# Substitutions in a minibinder against ferrous iron transport protein A

This site on bacterial ferrous iron transport protein A mixes several kinds of chemistry. A strand edge with free backbone hydrogen-bonding groups lies between a proline-containing loop and a patch of leucines, with charged side chains around the rim. A binder has to cover nonpolar surface while compensating any polar groups that it takes out of water.

The starting design was a largely helical, 73-residue minibinder. All structures and outcomes here were computed rather than measured, with each effect based on how a structure prediction model rated the interface.

Target sequence: MKTLNDLTKGQTARISCYLPRFTAARRLMELGLMPGTLVRFVKAAPLGDPIALEVDGRHLSLRRVDAAQINVQSV

Starting binder sequence: SSSSDYLIKPEEIFDLLEIVFKMEDEEARKAGIKKVVELAKSIEGFQFVGFTPEELIEYLEEQSEEYRERILN

In silico complex, binder last:
């Protein structure tokens, strides 16, 4: 497991770190996507992008290009 | 409508988009996309991240045309 973009239906992973040069990292962390946070894959949009993730009881729709910048660990 | 309006679960937003993408009339699809986006804004605990409102509508409209070309063709 490498990034949030690698999650599929039913999978949960823990954020380990953000890749360098990811300019949206601060905004996503302000929304609760901190290192150490559990994220669950919910569903993909009809063409597979963006994806819907559940974090701390909230749902966030995130583009796959951004999800690929967020490293995760399997849980 | 009732005071509890038809509450849509966050996970259903993308299902609604697929229903809209299947509509044959282009203007109906565009109107439907706007309605789904407005519905999503009304759901506490759901956010589209990384889009301005205008970018989101344009992106979904482009996705709908690609969906129809690739999936429904």
């Amino acid at each position: 497991m490498k990034t949030l973009n690698d999650l599929t239906k039913g999978q949960t992973a823990r954020i380990s770190c953000y890749l360098p040069r990811f300019t949206a990292a601060r905004r996503l962390m302000e929304l609760g996507l901190m290192p150490g946070t559990l994220v669950r894959f919910v569903k993909a949009a009809p063409l597979g992008d963006p994806i819907a993730l559940e974090v701390d009881g909230r749902h966030l729709s995130l583009r796959r290009v951004d999800a690929a910048q967020i490293n995760v660990q399997s849980v | 409508s009732s005071s509890s309006d038809y509450l849509i679960k966050p996970e259903e937003i993308f299902d609604l988009l697929e229903i809209v993408f299947k509509m044959e009339d282009e203007e109906a699809r565009k109107a439907g996309i706007k309605k789904v986006v407005e519905l999503a804004k009304s759901i506490e605990g759901f956010q589209f991240v990384g889009f301005t409102p205008e970018e989101l509508i344009e992106y979904l409209e482009e996705q709908s045309e690609e969906y129809r070309e690739r999936i429904l063709n």

Each variant was made from the best design so far, called the parent, and compared with it. Residues belong to the binder unless marked as the target's.

## F21D, E58K and Y59M

F21 in helix 2 rested against target P46. In helix 4, Y59 touched target P50 and hydrogen-bonded to the backbone of target D49, while E58 had no stable contact.

Predicted binding was weaker, and the parent was kept. The model could not place the variant reliably. Putting a carboxylate where a ring had covered proline may have been costly, but the three effects could not be separated.

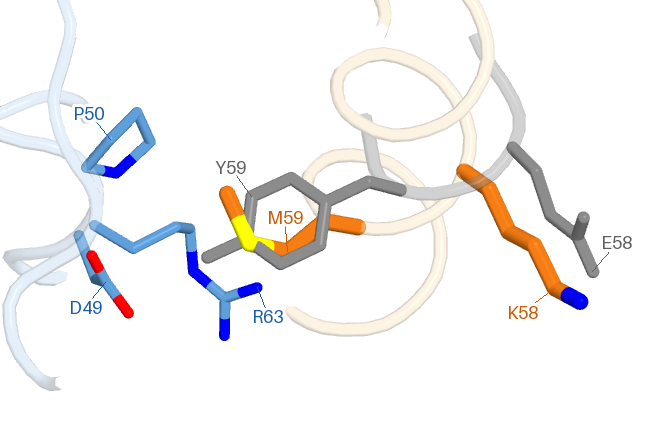
Y59M and E58K near target D49, P50 and R63, with old side chains in gray, new ones in orange and target residues in blue. The close-ups each come from a single predicted structure, whose polar contacts are dashed; only those that persist from model to model count as bonds in the text.

## Q47M, G50D and L60F

Q47 in the binder's strand paired its backbone with target H59 and S61 and touched target L60. Neither G50 in the following loop nor L60 in helix 4 made a lasting contact.

The variant was far more likely to bind, by the model, and became the parent. M47 kept the old contacts and added target L31, while F60 and F48 reached target P50. D50 formed a salt bridge with target R27 and a backbone hydrogen bond with target R63, though it lay near the like-charged target D66. The new charge pair and fuller proline coverage may both have helped.

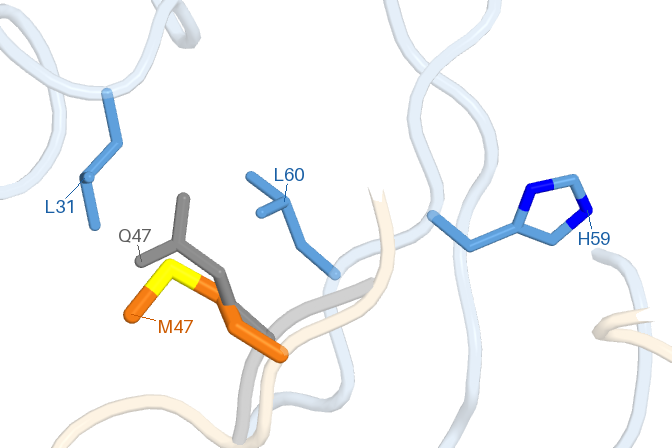
Q47M beside target L31, H59 and L60.

## E18D, F48W and Y59V

E18 in helix 2 lay against target P46, the strand residue F48 touched target P50 and S61, and Y59 hydrogen-bonded to target D49.

These substitutions were expected to reduce affinity sharply and were discarded. No reliable pose emerged. Tryptophan may have crowded the paired strands, or the shorter side chains at 18 and 59 may have fallen short of the target loop.

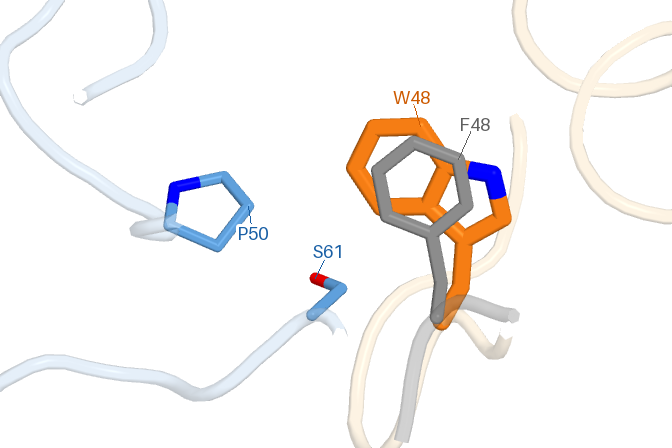
F48W with target P50 and S61.

## F51Y, Y59M and I71Y

The loop residue F51 leaned on target R63. In helix 4, Y59 hydrogen-bonded to target D49 and I71 grazed target L47.

Predicted binding was stronger, making this the new parent. Y51 and Y71 kept their predecessors' contacts, while M59 exchanged hydrogen bonding for nonpolar contact with target P50. F14 gained target I51, V49 took over target L60 from M47, and F48 left target P50. Flexible methionine may have suited the proline surface. Its presence here suggested that F21D or E58K lay behind the earlier loss with Y59M, although the parent differed.

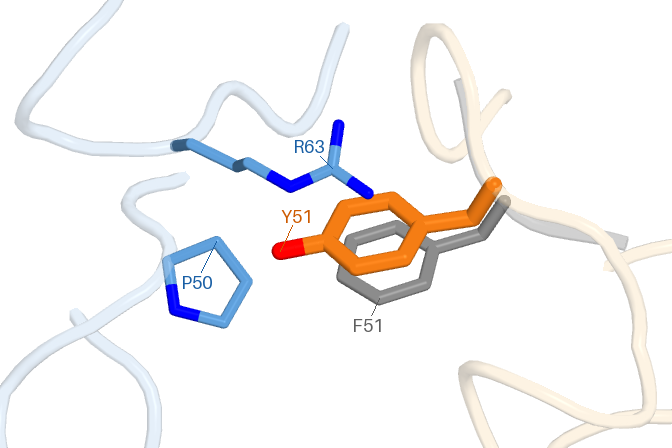
F51Y near target P50 and R63.

## D15E, F48V, Y51V and Q63R

D15 in helix 2 formed a salt bridge with target K43, F48 touched target S61, and Y51 lay on target R63. Q63 in helix 4 contacted target L47 and hydrogen-bonded to the backbone of target D49.

The model rated this variant much less likely to bind, and it was dropped. E15 kept the salt bridge, R63 formed one with target D49, V48 touched target P50, S61 and L62, and V51 stayed on target R63. However, G45 switched its backbone hydrogen bond from target H59 to target L60, F46 lost target H59, and M47 lost target L31. Replacing the rings with valines may have unsettled the strand by more than a salt bridge could repay.

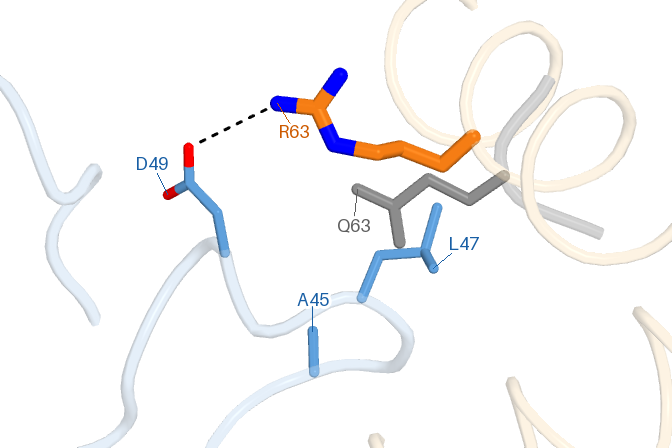
Q63R with target A45, L47 and D49.

## D5P, E26K and E61L

D5, E26 and E61 sat in helices 1, 3 and 4, none in consistent contact with the target.

Predicted binding was essentially unchanged, so the parent stayed. The new residues also remained off the interface, although F60 picked up a contact with target P50. These positions probably lay too far from the target for their charges to matter much.

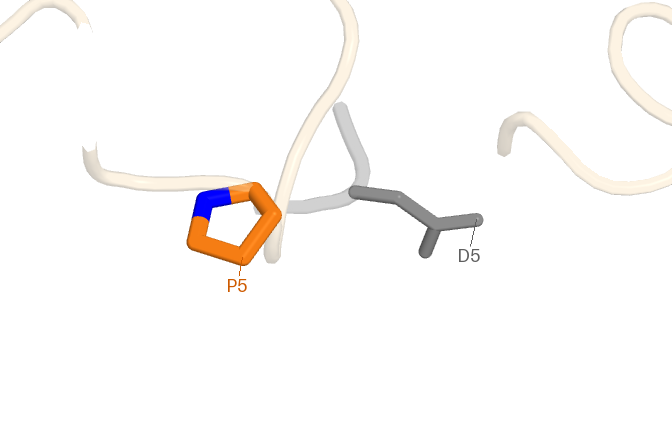
D5P, with the old binder laid onto the new pose and no target residue close enough to draw.

## P10D, L17S and E55L

In helix 2, P10 touched target H59 and L17 touched target P46. E55 in helix 4 formed a salt bridge with target R63.

Much weaker predicted binding ruled this variant out. D10 hydrogen-bonded to target H59, but S17 hardly reached target P46, and L55 touched target R63 without pairing its charge. F46 lost target H59, and D50 lost its hydrogen bond to target R63. Reduced proline coverage and the missing salt bridge plausibly outweighed the new bond.

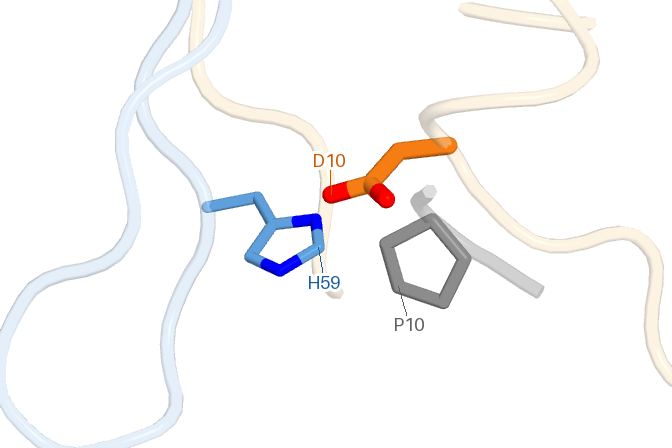
P10D beside target H59.

## E11P, G45A and Y71R

E11 in helix 2 brushed target V42, K43 and H59, and Y71 grazed target L47. G45, just before the strand, made a backbone hydrogen bond with target H59.

The combination was expected to reduce affinity greatly and was not kept. P11 settled against target V42 and H59, A45 retained the hydrogen bond, and R71 grazed target P46. These contacts did not explain the loss. Backbone strain was a possibility, since proline restricts a helix and glycine allows loop angles that alanine disfavors.

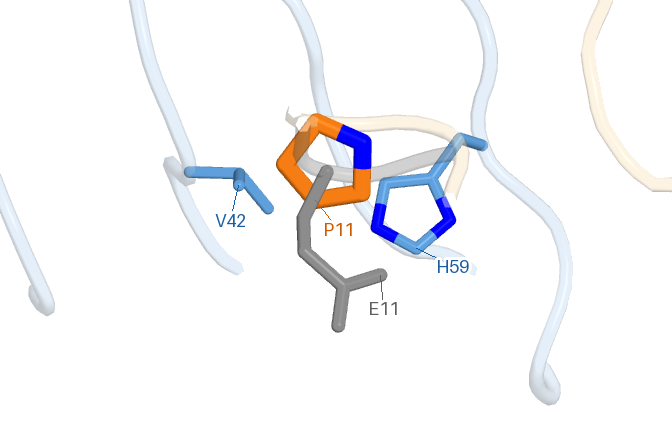
E11P with target V42 and H59.

## M47K, D50G and R70K

M47 touched target L31 and paired with the target strand. D50 engaged target R27 and R63, while R70 in helix 4 skimmed target L47.

By the model, the variant was less likely to bind, and the parent stood. K47 preserved the methionine's contacts and K70 had no steady partner. G50 lost both the salt bridge and the hydrogen bond, making it the likeliest cause, though lysine near the leucine patch may also have contributed.

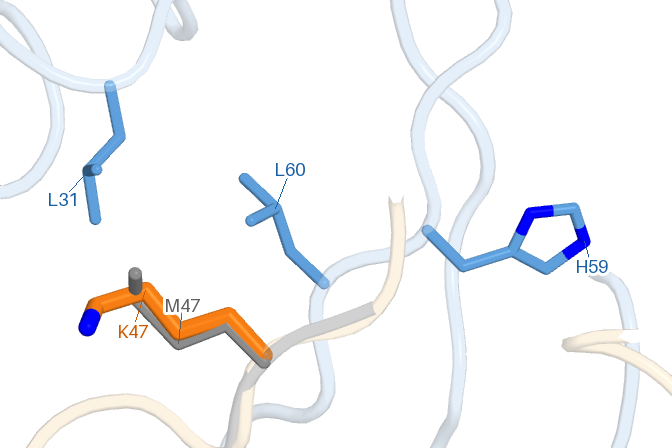
M47K near target L31, H59 and L60.

## F14N, L17Q and G45T

F14 in helix 2 nestled among target K43, A44, A45, P50, I51 and A52. L17 covered target P46, and G45 hydrogen-bonded to target H59.

Predicted binding was far weaker, and the variant was set aside. With no dependable pose, new contacts could not be assigned. Small, polar asparagine was probably a poor match for the largely nonpolar pocket, although either other substitution could have hurt too.

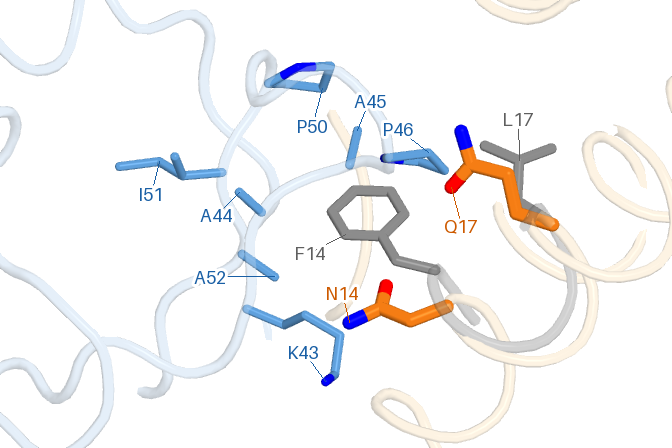
F14N and L17Q laid onto the parent's pose, with target K43, A44, A45, P46, P50, I51 and A52.

## F14H, D15E, F48L and R70I

F14 filled its pocket along the target loop, and D15 paired with target K43. F48 touched target S61, and R70 just reached target L47.

This set was expected to reduce affinity severely, leaving the parent in place. Again the pose was uncertain. Histidine retained a ring at 14 but may have been too small and polar, and losing the ring at 48 offered another explanation.

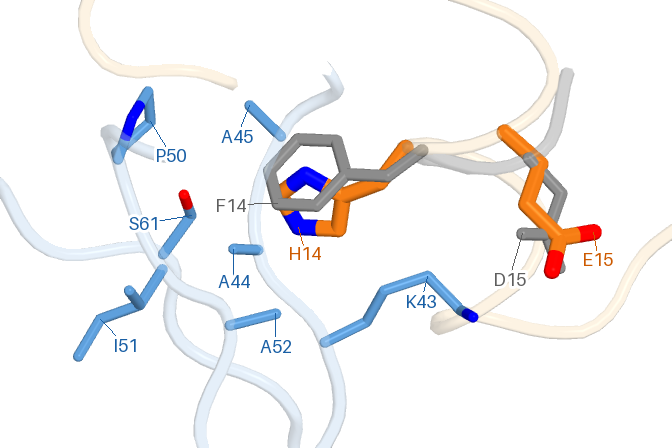
F14H and D15E laid onto the parent's pose, with target K43, A44, A45, P50, I51, A52 and S61.

## E11K, F14Y, L17A and D50N

E11 made only glancing contacts, F14 occupied the pocket, and L17 touched target P46. D50 held its salt bridge with target R27.

The result was weaker predicted binding, and nothing was carried forward. Y14 kept the pocket contacts and hydrogen-bonded to target S61, K11 touched target H59, and A17 still reached target P46. N50 touched target A24 and hydrogen-bonded to target R27 and D66. Nearby packing rearranged, with gains at M47, V49 and Y51 and losses at F46, F48 and M59. Neutral hydrogen bonds may not have made up for the salt bridge.

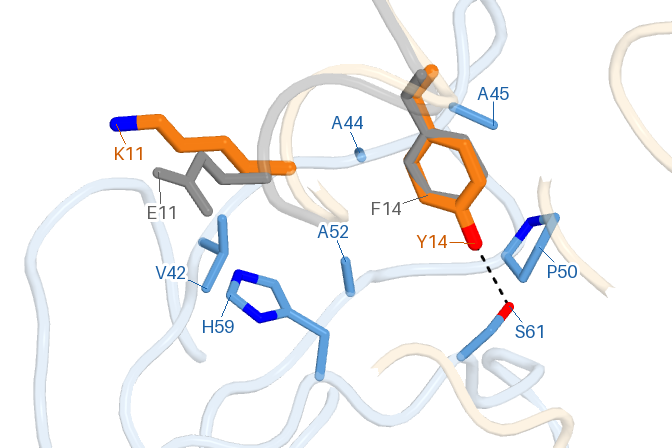
F14Y and E11K with target V42, A44, A45, P50, A52, H59 and S61.

## S3A, F14W, E66G and Y67F

S3 in helix 1 was off the interface, and F14 sat in the pocket. In helix 4, E66 touched target L47, while Y67 covered target P46 and L47.

The variant was far less likely to bind, by the model, and was rejected. W14 gained target P46 but lost target I51 and A52, suggesting that the larger ring sat less deeply. F67 lost target L47 and G66 scarcely reached it, while A3 made no contact. D15, L17 and V49 also lost packing. Poor pocket fit and a helix loosened by glycine were both plausible causes.

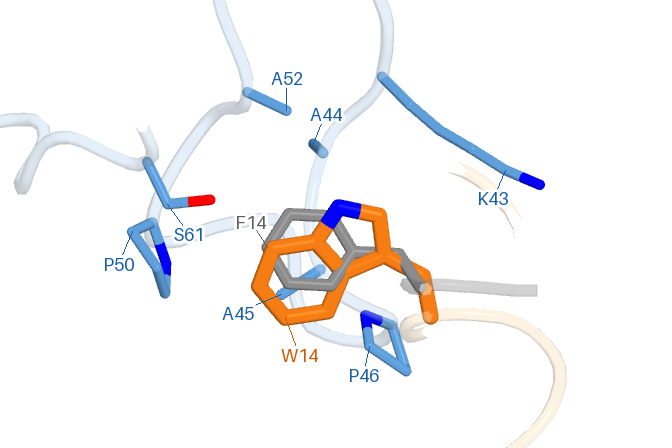
F14W among target K43, A44, A45, P46, P50, A52 and S61.

## M23I, L39I, I43L and M47Q

The loop residues M23 and I43, like L39 in helix 3, had no persistent target contact. M47 touched target L31 and paired with target H59 and S61.

Together these substitutions were expected to enhance affinity, and the variant became the parent. The restored Q47 made the same contacts as methionine, and the others stayed off the interface, so contacts did not explain the gain. Internal packing may have improved. The result also suggested that the earlier large gain owed more to G50D or L60F than to Q47M.

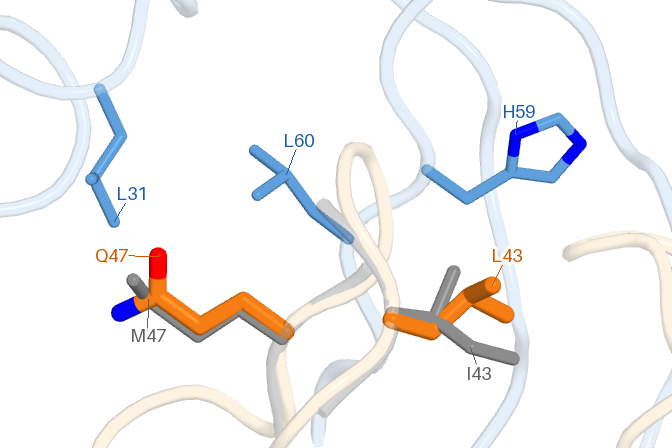
M47Q and I43L with target L31, H59 and L60.

## I8V, K35R, D50G and M59A

I8 in a loop and K35 in helix 3 lacked regular target contacts. D50 engaged target R27 and R63, and M59 rested on target P50.

Binding was predicted to be weaker, so the parent was retained. V8 and R35 stayed clear of the target, G50 only brushed target R63, and A59 no longer reached target P50. Every variant that removed D50 fared worse, consistent with a useful salt bridge, though none changed it alone.

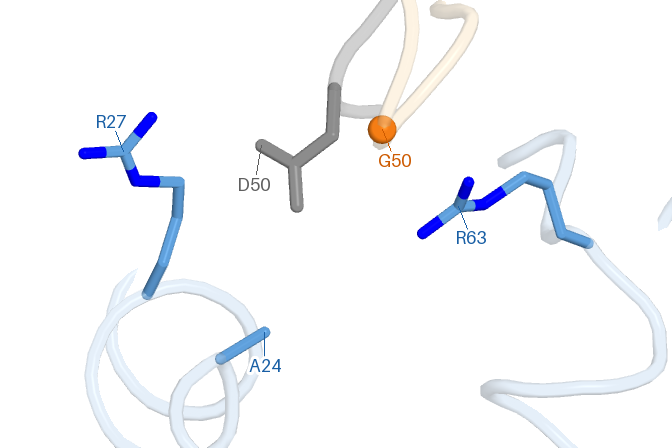
D50G near target A24, R27 and R63.

## D15E, Q47E and V49A

D15 paired with target K43, and Q47 touched target L31. V49, just past the strand, fitted among target L28, L31, L60 and L62.

A large reduction in affinity was expected, and the variant was discarded. The backbone hydrogen bonds at 47 and 49 survived, but A49 reached only target L60 among the leucines. E47 moved from target L31 to target L60, and E15 touched target K43 without a salt bridge. Uncovering the leucine patch while placing a charge beside it probably contributed.

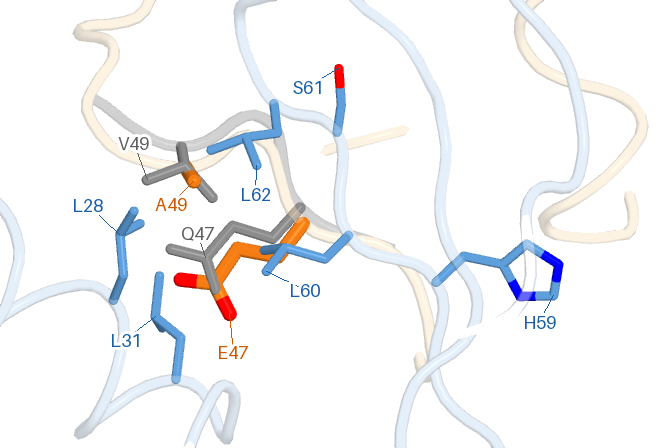
V49A and Q47E with target L28, L31, H59, L60, S61 and L62.

## The final design

The best design was the variant made with M23I, L39I, I43L and M47Q. It differed from the start by M23I, L39I, I43L, G50D, F51Y, Y59M, L60F and I71Y. Its predicted binding was far stronger than the starting design's, and its interface was modelled with confidence.

Final binder sequence: SSSSDYLIKPEEIFDLLEIVFKIEDEEARKAGIKKVVEIAKSLEGFQFVDYTPEELIEMFEEQSEEYRERYLN

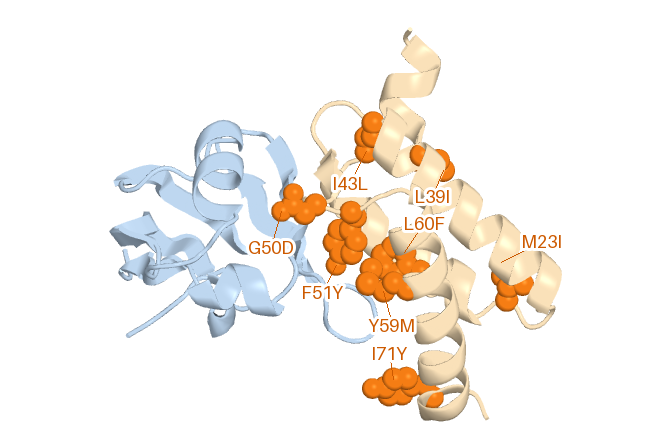
The whole final complex, with the target in pale blue, the binder in pale orange and side chains that differ from the start as orange spheres.

## What the predictions favored

Because substitutions came in groups, preferences at single positions were inferences. The predictions favored backbone pairing from binder positions 45, 47 and 49 to target H59 and S61, with glycine at 45 and neutral glutamine or methionine at 47. Nonpolar anchors flanked this pairing: phenylalanine at 14 in the loop pocket and valine at 49 on the leucine patch. Rings at 48 and 51 lay against target S61 and R63, while L17, F21, M59, F60 and Y67 covered target P46, L47 and P50. At the rim, the favored designs placed acids at 15, 50 and 55, opposite target K43, R27 and R63 respectively.

The predictions argued against a smaller, larger or more polar residue at 14, replacing G45 or F48, shrinking V49, trimming the cover over the target loop, and removing the charge at 50 or 55. An added hydrogen bond or salt bridge did not rescue variants that gave up these features.